Tuning a nanobody against a YdhG-like protein from Cytophagales

A helical tyrosine stands out at this site, with an isoleucine one turn before it and an arginine one turn after. It belongs to the target, a YdhG-like domain-containing protein from Cytophagales (possibly one domain of a longer chain), and the binder was a nanobody. All structures and binding outcomes here were estimated by computation, and none was measured.

Target sequence: MTVRTFIADQPSPQREIMTILRSWILDLGQHIQEKISAKIPYFYFYGPLCYLHAQRDGVDLGFTKGYELTDEEKLLESRGRKHVKTITFFSVTQLEEQEESLRHILNEAAILNEYRFRQQQKKKAK

Starting nanobody: DVQLQASGGGSVQAGGSLRLSCVASQNILDDYIMGWYRQVPGSQRERVALIYYEQTSYAGSVEGRFTISRDNAKNSIYLQMNNLKPEDSAVYYCRAINDREYWGQGTQVTVSS

Structure prediction before any mutation:
Amino acid sequence: MTVRTFIADQPSPQREIMTILRSWILDLGQHIQEKISAKIPYFYFYGPLCYLHAQRDGVDLGFTKGYELTDEEKLLESRGRKHVKTITFFSVTQLEEQEESLRHILNEAAILNEYRFRQQQKKKAK
Amino acid sequence: DVQLQASGGGSVQAGGSLRLSCVASQNILDDYIMGWYRQVPGSQRERVALIYYEQTSYAGSVEGRFTISRDNAKNSIYLQMNNLKPEDSAVYYCRAINDREYWGQGTQVTVSS
């Protein structure tokens, strides 16, 4: 199953929310990889970046290393987890109101993933 | 150690443009997350933009108006600032971040109405 097919099978509003979030995540660059993992869409850029998880009436956007993100507006919640942070969207309108802040969080997550990966590779080469 | 030299500040009218430059003392751009920060007197330094390889991030207040870029051959990063507003007036600093951090000297940007 592809991410695209998975999203197409979701009910509204989850389908529309996931479609928009997928578009914003893929806008980070041509090297973003997507696949279904643990029955949900995952996105990869130099390692795991984020995932989409359908809820009864909304969609979770989760960051696997959310604890490293600045998140100045405090949009992300740990929900009792040490590393993962999540925000839930219940409508397209809510999601679009937070587009600017979410794109900044996504960009920071991508920078940190690439930075950690390249630093690890430099240490191994020595 | 790493030395950073920022330049390109000045005075412009609102709606104008400026381009800031930051030159590193040696080829460090692939080893550091590079960035521009700014500070208004009495406030903390705030992040304006970050760059690492092809990835960039911007503060919401400058999105769509400012562009960070790098030229690895010149050991330099740049900040192209368009459609400047009085709220953009500040001292701008470049920063190099890894396990340590280095700051350049500030360059003043003043935007008048």

Numbering runs sequentially along each chain and follows no antibody scheme. Mutations are always in the nanobody. Each mutant was built on and compared with the template, meaning the best design up to that point, beginning with the starting sequence.

1. Ile33Val+Tyr53Arg scored far below the template in computed binding. In CDR1, Ile33 had packed on target Ile111 and Tyr115, while Tyr53 in CDR2 lay against target Arg118. The mutant could not be placed reliably, so its contacts are unknown. Valine may have been too short, or arginine repelled by Arg118, but the pair left those possibilities unresolved.

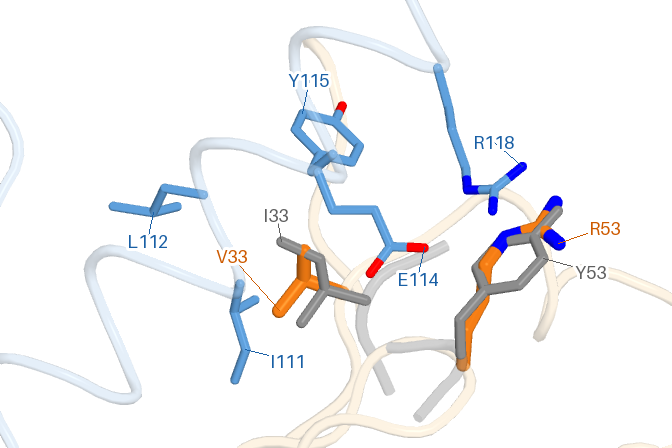
Ile33Val+Tyr53Arg near target Ile111, Tyr115 and Arg118, with old side chains gray, new ones orange and target residues blue. Here and below, any dashes link polar atoms that lie close in one sampled model; some don't hold up in repeat predictions, and the text doesn't count them.

2. Leu50Ile was disfavored by the calculation. Leu50, in CDR2, had only grazed target Ile111, and the isoleucine version gave no trustworthy model of the complex. So faint a contact did not explain the loss.

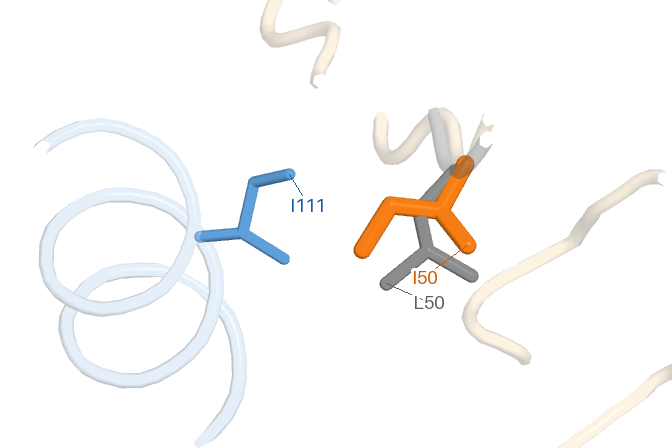
Leu50Ile beside target Ile111.

3. With Asp31Val+Tyr53Lys, computed binding dropped steeply. Asp31 in CDR1 had made a salt bridge with target Lys122 and a backbone hydrogen bond to target Gln119. No dependable complex emerged. Valine removed the negative charge and lysine put a positive one near target Arg118, so either could have hurt this basic end of the site.

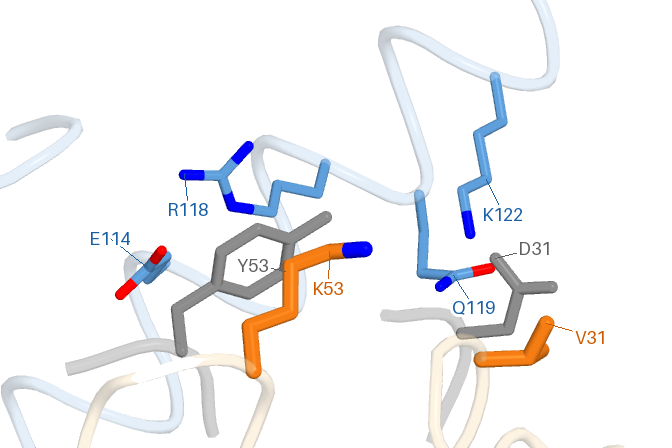
Asp31Val+Tyr53Lys near target Arg118, Gln119 and Lys122.

4. Asp31Gly alone brought a large predicted loss, again without a credible binding position. Glycine can still form backbone hydrogen bonds, but it cannot pair with target Lys122 and it makes a loop more flexible. The aspartate probably mattered for its charge, for the shape of CDR1, or both.

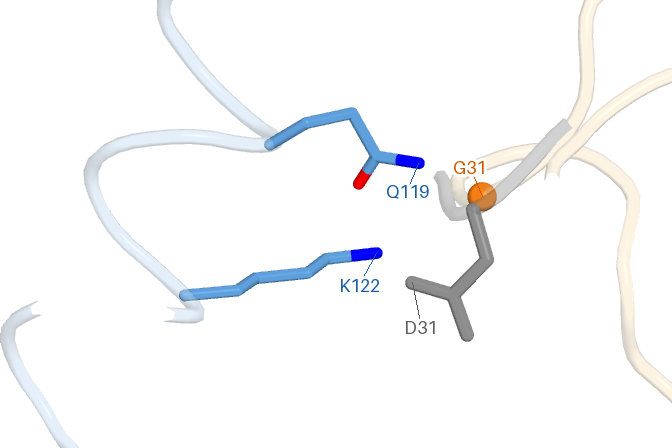
Asp31Gly with target Gln119 and Lys122.

5. Tyr52Leu sent computed binding far down. The CDR2 tyrosine had rested on target Glu114, Tyr115 and Arg118, and the leucine mutant could not be docked with confidence. A broad, flat ring likely covered these neighboring helix turns in a way that a smaller, branched side chain could not.

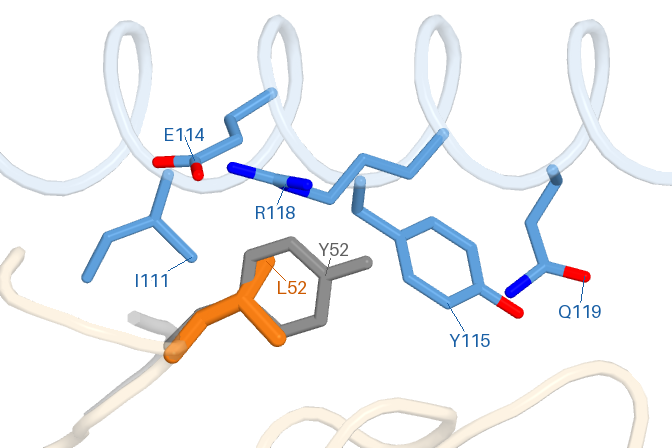
Tyr52Leu facing target Glu114, Tyr115 and Arg118.

6. Gln55Arg+Ile97Leu scored above the template in computed binding and replaced it. Gln55 in CDR2 had packed on target Phe45 and Ile111. Arginine kept those contacts, extended the packing to target Asn107 and Ala110, and hydrogen-bonded to Asn107 and the backbone of target Leu28. Its long stem suits nonpolar surface while its tip donates hydrogen bonds. Residue 97 in CDR3 only brushed target Tyr115 before and after, so arginine was the likelier contributor, although it was not tested alone.

Elsewhere, nanobody Leu50 and Ser57 gained packing on target Glu108, and Tyr52 on target Ile111. Nanobody Asp30 lost its backbone hydrogen bond to target Lys122, and framework Arg47 lost its salt bridge with Glu108.

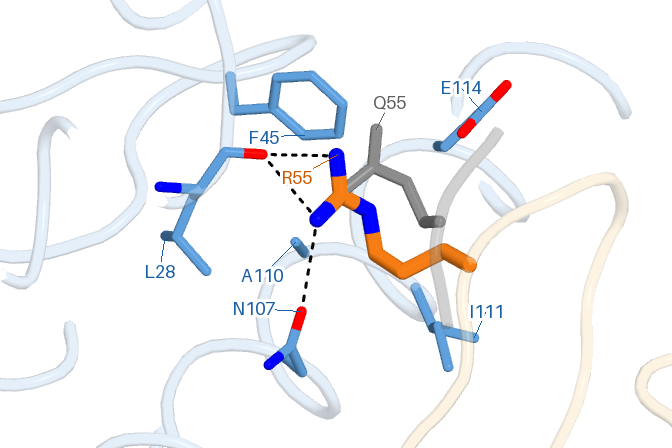
Gln55Arg among target Leu28, Phe45, Asn107, Ala110 and Ile111.

7. Asn98Tyr lowered computed binding. Asn98 in CDR3 had packed on target Tyr115. The tyrosine kept that contact, added a backbone hydrogen bond to it, and both packed on and hydrogen-bonded to target Gln119. These richer contacts did not account for the result, a reminder that added interactions need not improve a prediction.

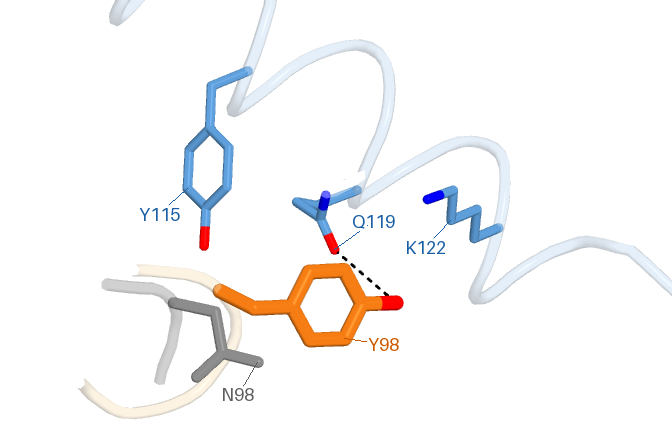
Asn98Tyr beside target Tyr115 and Gln119.

8. Ile33Leu was strongly disfavored by the calculation. The packing of Ile33 on target Ile111 and Tyr115 gave way to a complex too uncertain to interpret. Leucine has the same size and similar hydrophobicity but branches farther from the backbone. Together with the earlier valine mutant, this suggested a need for both the length and the shape of isoleucine.

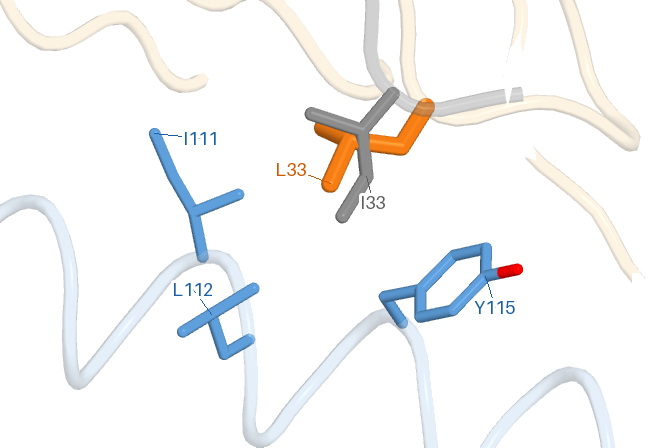
Ile33Leu against target Ile111 and Tyr115.

9. Tyr52Phe+Ala59Ser gave a predicted loss. Phenylalanine still packed on target Glu114, Tyr115 and Arg118 but no longer on Ile111. At position 59 in CDR2, serine kept alanine's glancing contact with target Glu72 and also brushed target His104. The ring seemed enough to preserve the binding arrangement, and the missing hydroxyl may have cost some fit, though serine could share the blame.

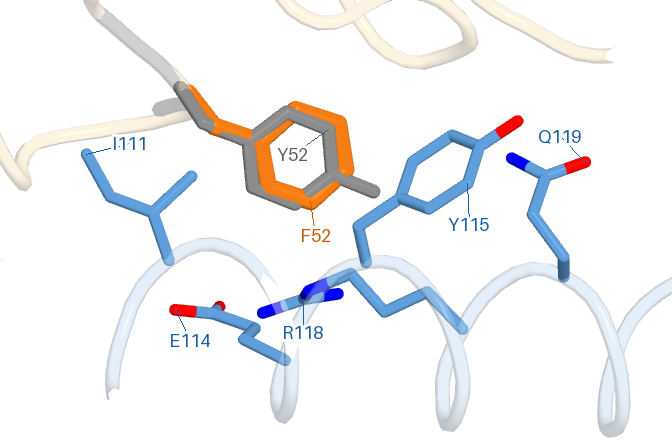
Tyr52Phe with target Ile111, Glu114, Tyr115 and Arg118.

10. Leu50Ile, now on the Gln55Arg+Ile97Leu background, produced a large predicted gain and became the template. Leucine had been packing on target Glu108, whereas isoleucine packed on target Ile111, a better match for a nonpolar side chain. Nanobody Arg47 also recovered its salt bridge with Glu108, perhaps because the glutamate was less crowded. The same mutation had been disfavored in mutant 2, so its value depended on the surrounding sequence.

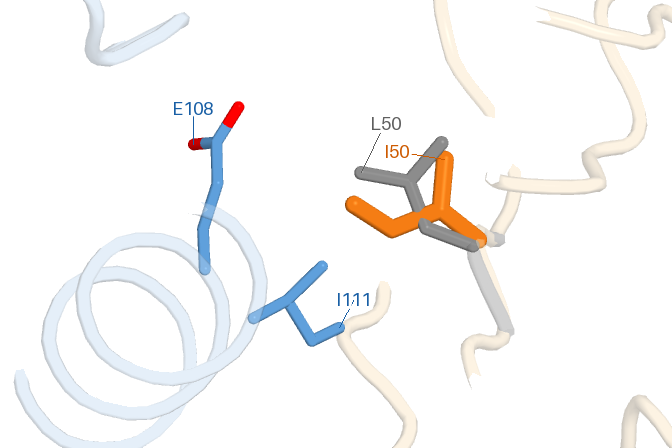
Leu50Ile near target Glu108 and Ile111.

11. For Thr56Leu+Asp99His, computed binding fell sharply. Thr56 in CDR2 had made only marginal contact with target Asn107 and Ile111, as had Asp99 in CDR3 with target Tyr115. The mutant had no reliable placement, and the old contacts offered little explanation. One or both residues may have supported loop shape.

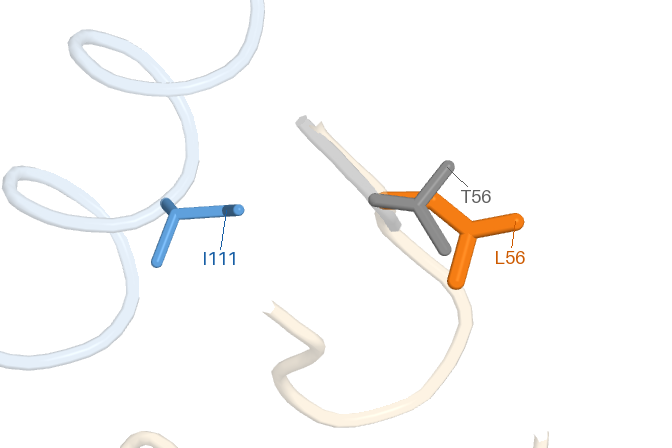
Thr56Leu near target Ile111.

12. Ser57Arg scored far below the template in the binding calculation. This CDR2 serine had hydrogen-bonded to the backbone of target His104 and packed on target Asn107 and Glu108. Arginine yielded no convincing complex, despite the glutamate nearby. Serine sat so close to the helix that there was probably no room for a long side chain.

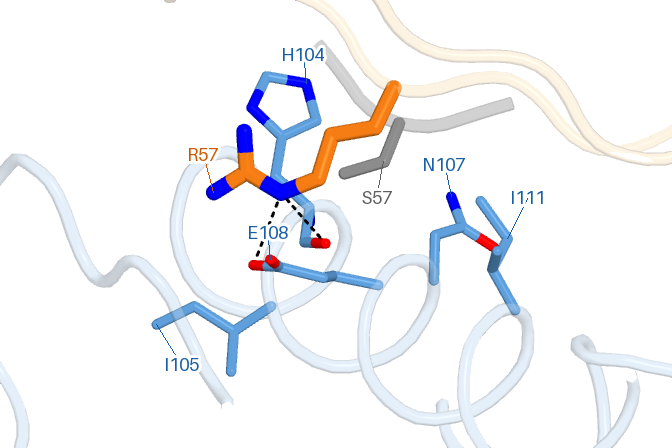
Ser57Arg against target His104, Asn107 and Glu108.

13. Tyr52Ile+Tyr53Met caused a heavy predicted loss. Tyr52 had spanned target Ile111, Glu114, Tyr115 and Arg118, while Tyr53 both packed on and hydrogen-bonded to Arg118. With both rings gone, the model's placement was unreliable. That fitted the Tyr52Leu result but said little about methionine itself.

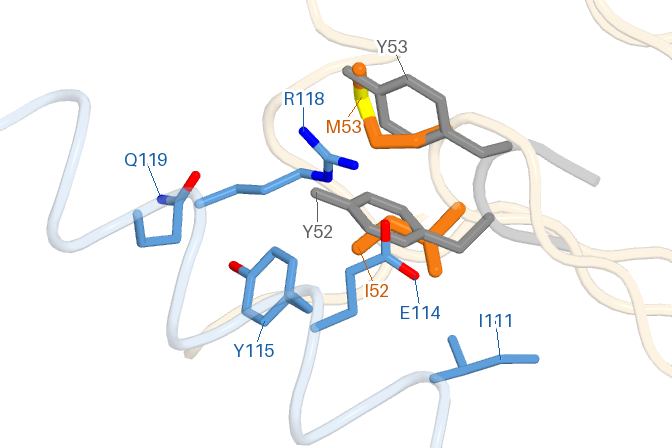
Tyr52Ile+Tyr53Met facing target Ile111, Glu114, Tyr115 and Arg118.

14. Asp30Glu+Tyr52Pro took computed binding a long way down and left the complex unresolved. Asp30 in CDR1 had only skimmed target Lys122, and glutamate kept its charge. Proline was the likelier cause, since it removed the ring lying across target Ile111, Glu114, Tyr115 and Arg118 and would also constrain the CDR2 backbone.

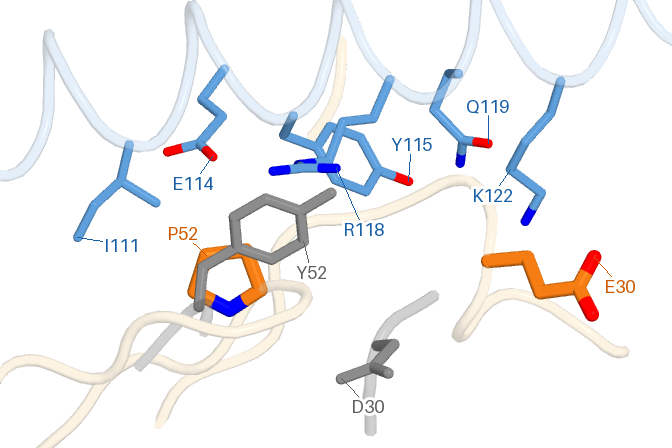
Asp30Glu+Tyr52Pro near target Tyr115, Arg118 and Lys122.

15. Tyr53Phe+Ala59Asn was favored by the calculation and was carried forward as the template. Phenylalanine gave up the hydrogen bond to target Arg118 but kept the packing, as an aromatic face can against arginine. Asparagine packed on target Glu72, which alanine had scarcely reached, while framework Glu63 lost its packing on target His104. The hydroxyl at 53 appeared dispensable, but neither mutation could be credited separately.

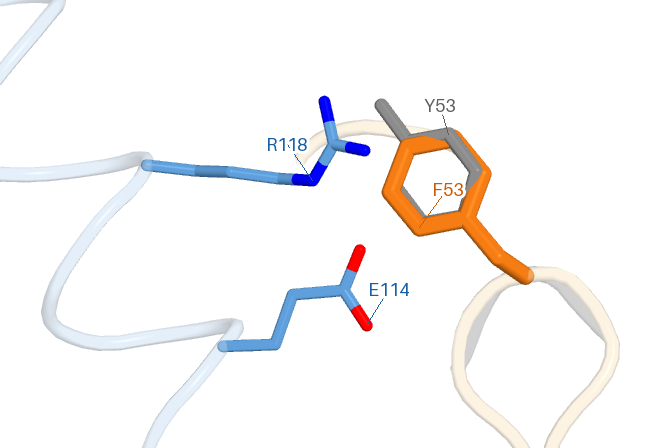
Tyr53Phe beside target Glu114 and Arg118.

16. Ile50Tyr+Asn98Glu reduced computed binding. Tyr50 packed on target Glu108 instead of Ile111, much as leucine once had, and Glu98 only grazed target Tyr115, where asparagine had packed. Nanobody Glu63 regained packing on target His104 and Leu97 gained a backbone hydrogen bond to Tyr115. Those additions apparently did not offset what the two mutated positions gave up.

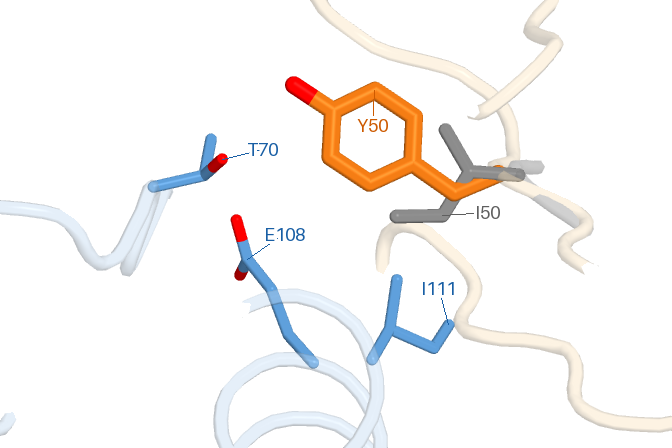
Ile50Tyr near target Thr70, Glu108 and Ile111.

The best design overall was mutant 15, carrying Leu50Ile+Tyr53Phe+Gln55Arg+Ala59Asn+Ile97Leu. Its computed binding was far above the start, and its interface was modelled with confidence.

Final nanobody: DVQLQASGGGSVQAGGSLRLSCVASQNILDDYIMGWYRQVPGSQRERVAIIYFERTSYNGSVEGRFTISRDNAKNSIYLQMNNLKPEDSAVYYCRALNDREYWGQGTQVTVSS

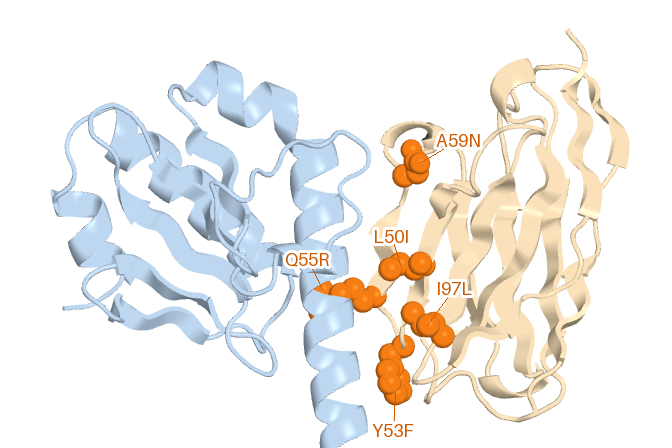
The final complex, with the target pale blue, the nanobody pale orange and side chains that differ from the start as orange spheres.

Overall, the predictions favored close nonpolar packing on target Ile111 and Tyr115, supplied by nanobody Ile33, Tyr52 and, once Arg55 and Leu97 were present, Ile50. Nanobody Arg55 reached target Phe45, Asn107 and the Leu28 backbone, and Asn98 sufficed beside Tyr115. At the basic end, the calculation preferred an aromatic ring at 53 against target Arg118 and Asp31 paired with target Lys122. At the other end, it favored a small Ser57 next to target His104, with Arg47 bridging target Glu72 and Glu108 and Asn59 resting on Glu72.

The changes to avoid, by these predictions, were reshaping Ile33, removing Asp31, losing the ring at 52 and putting a bulky arginine at 57. Positive charge at 53 was also suspect, although it was only tried alongside other mutations.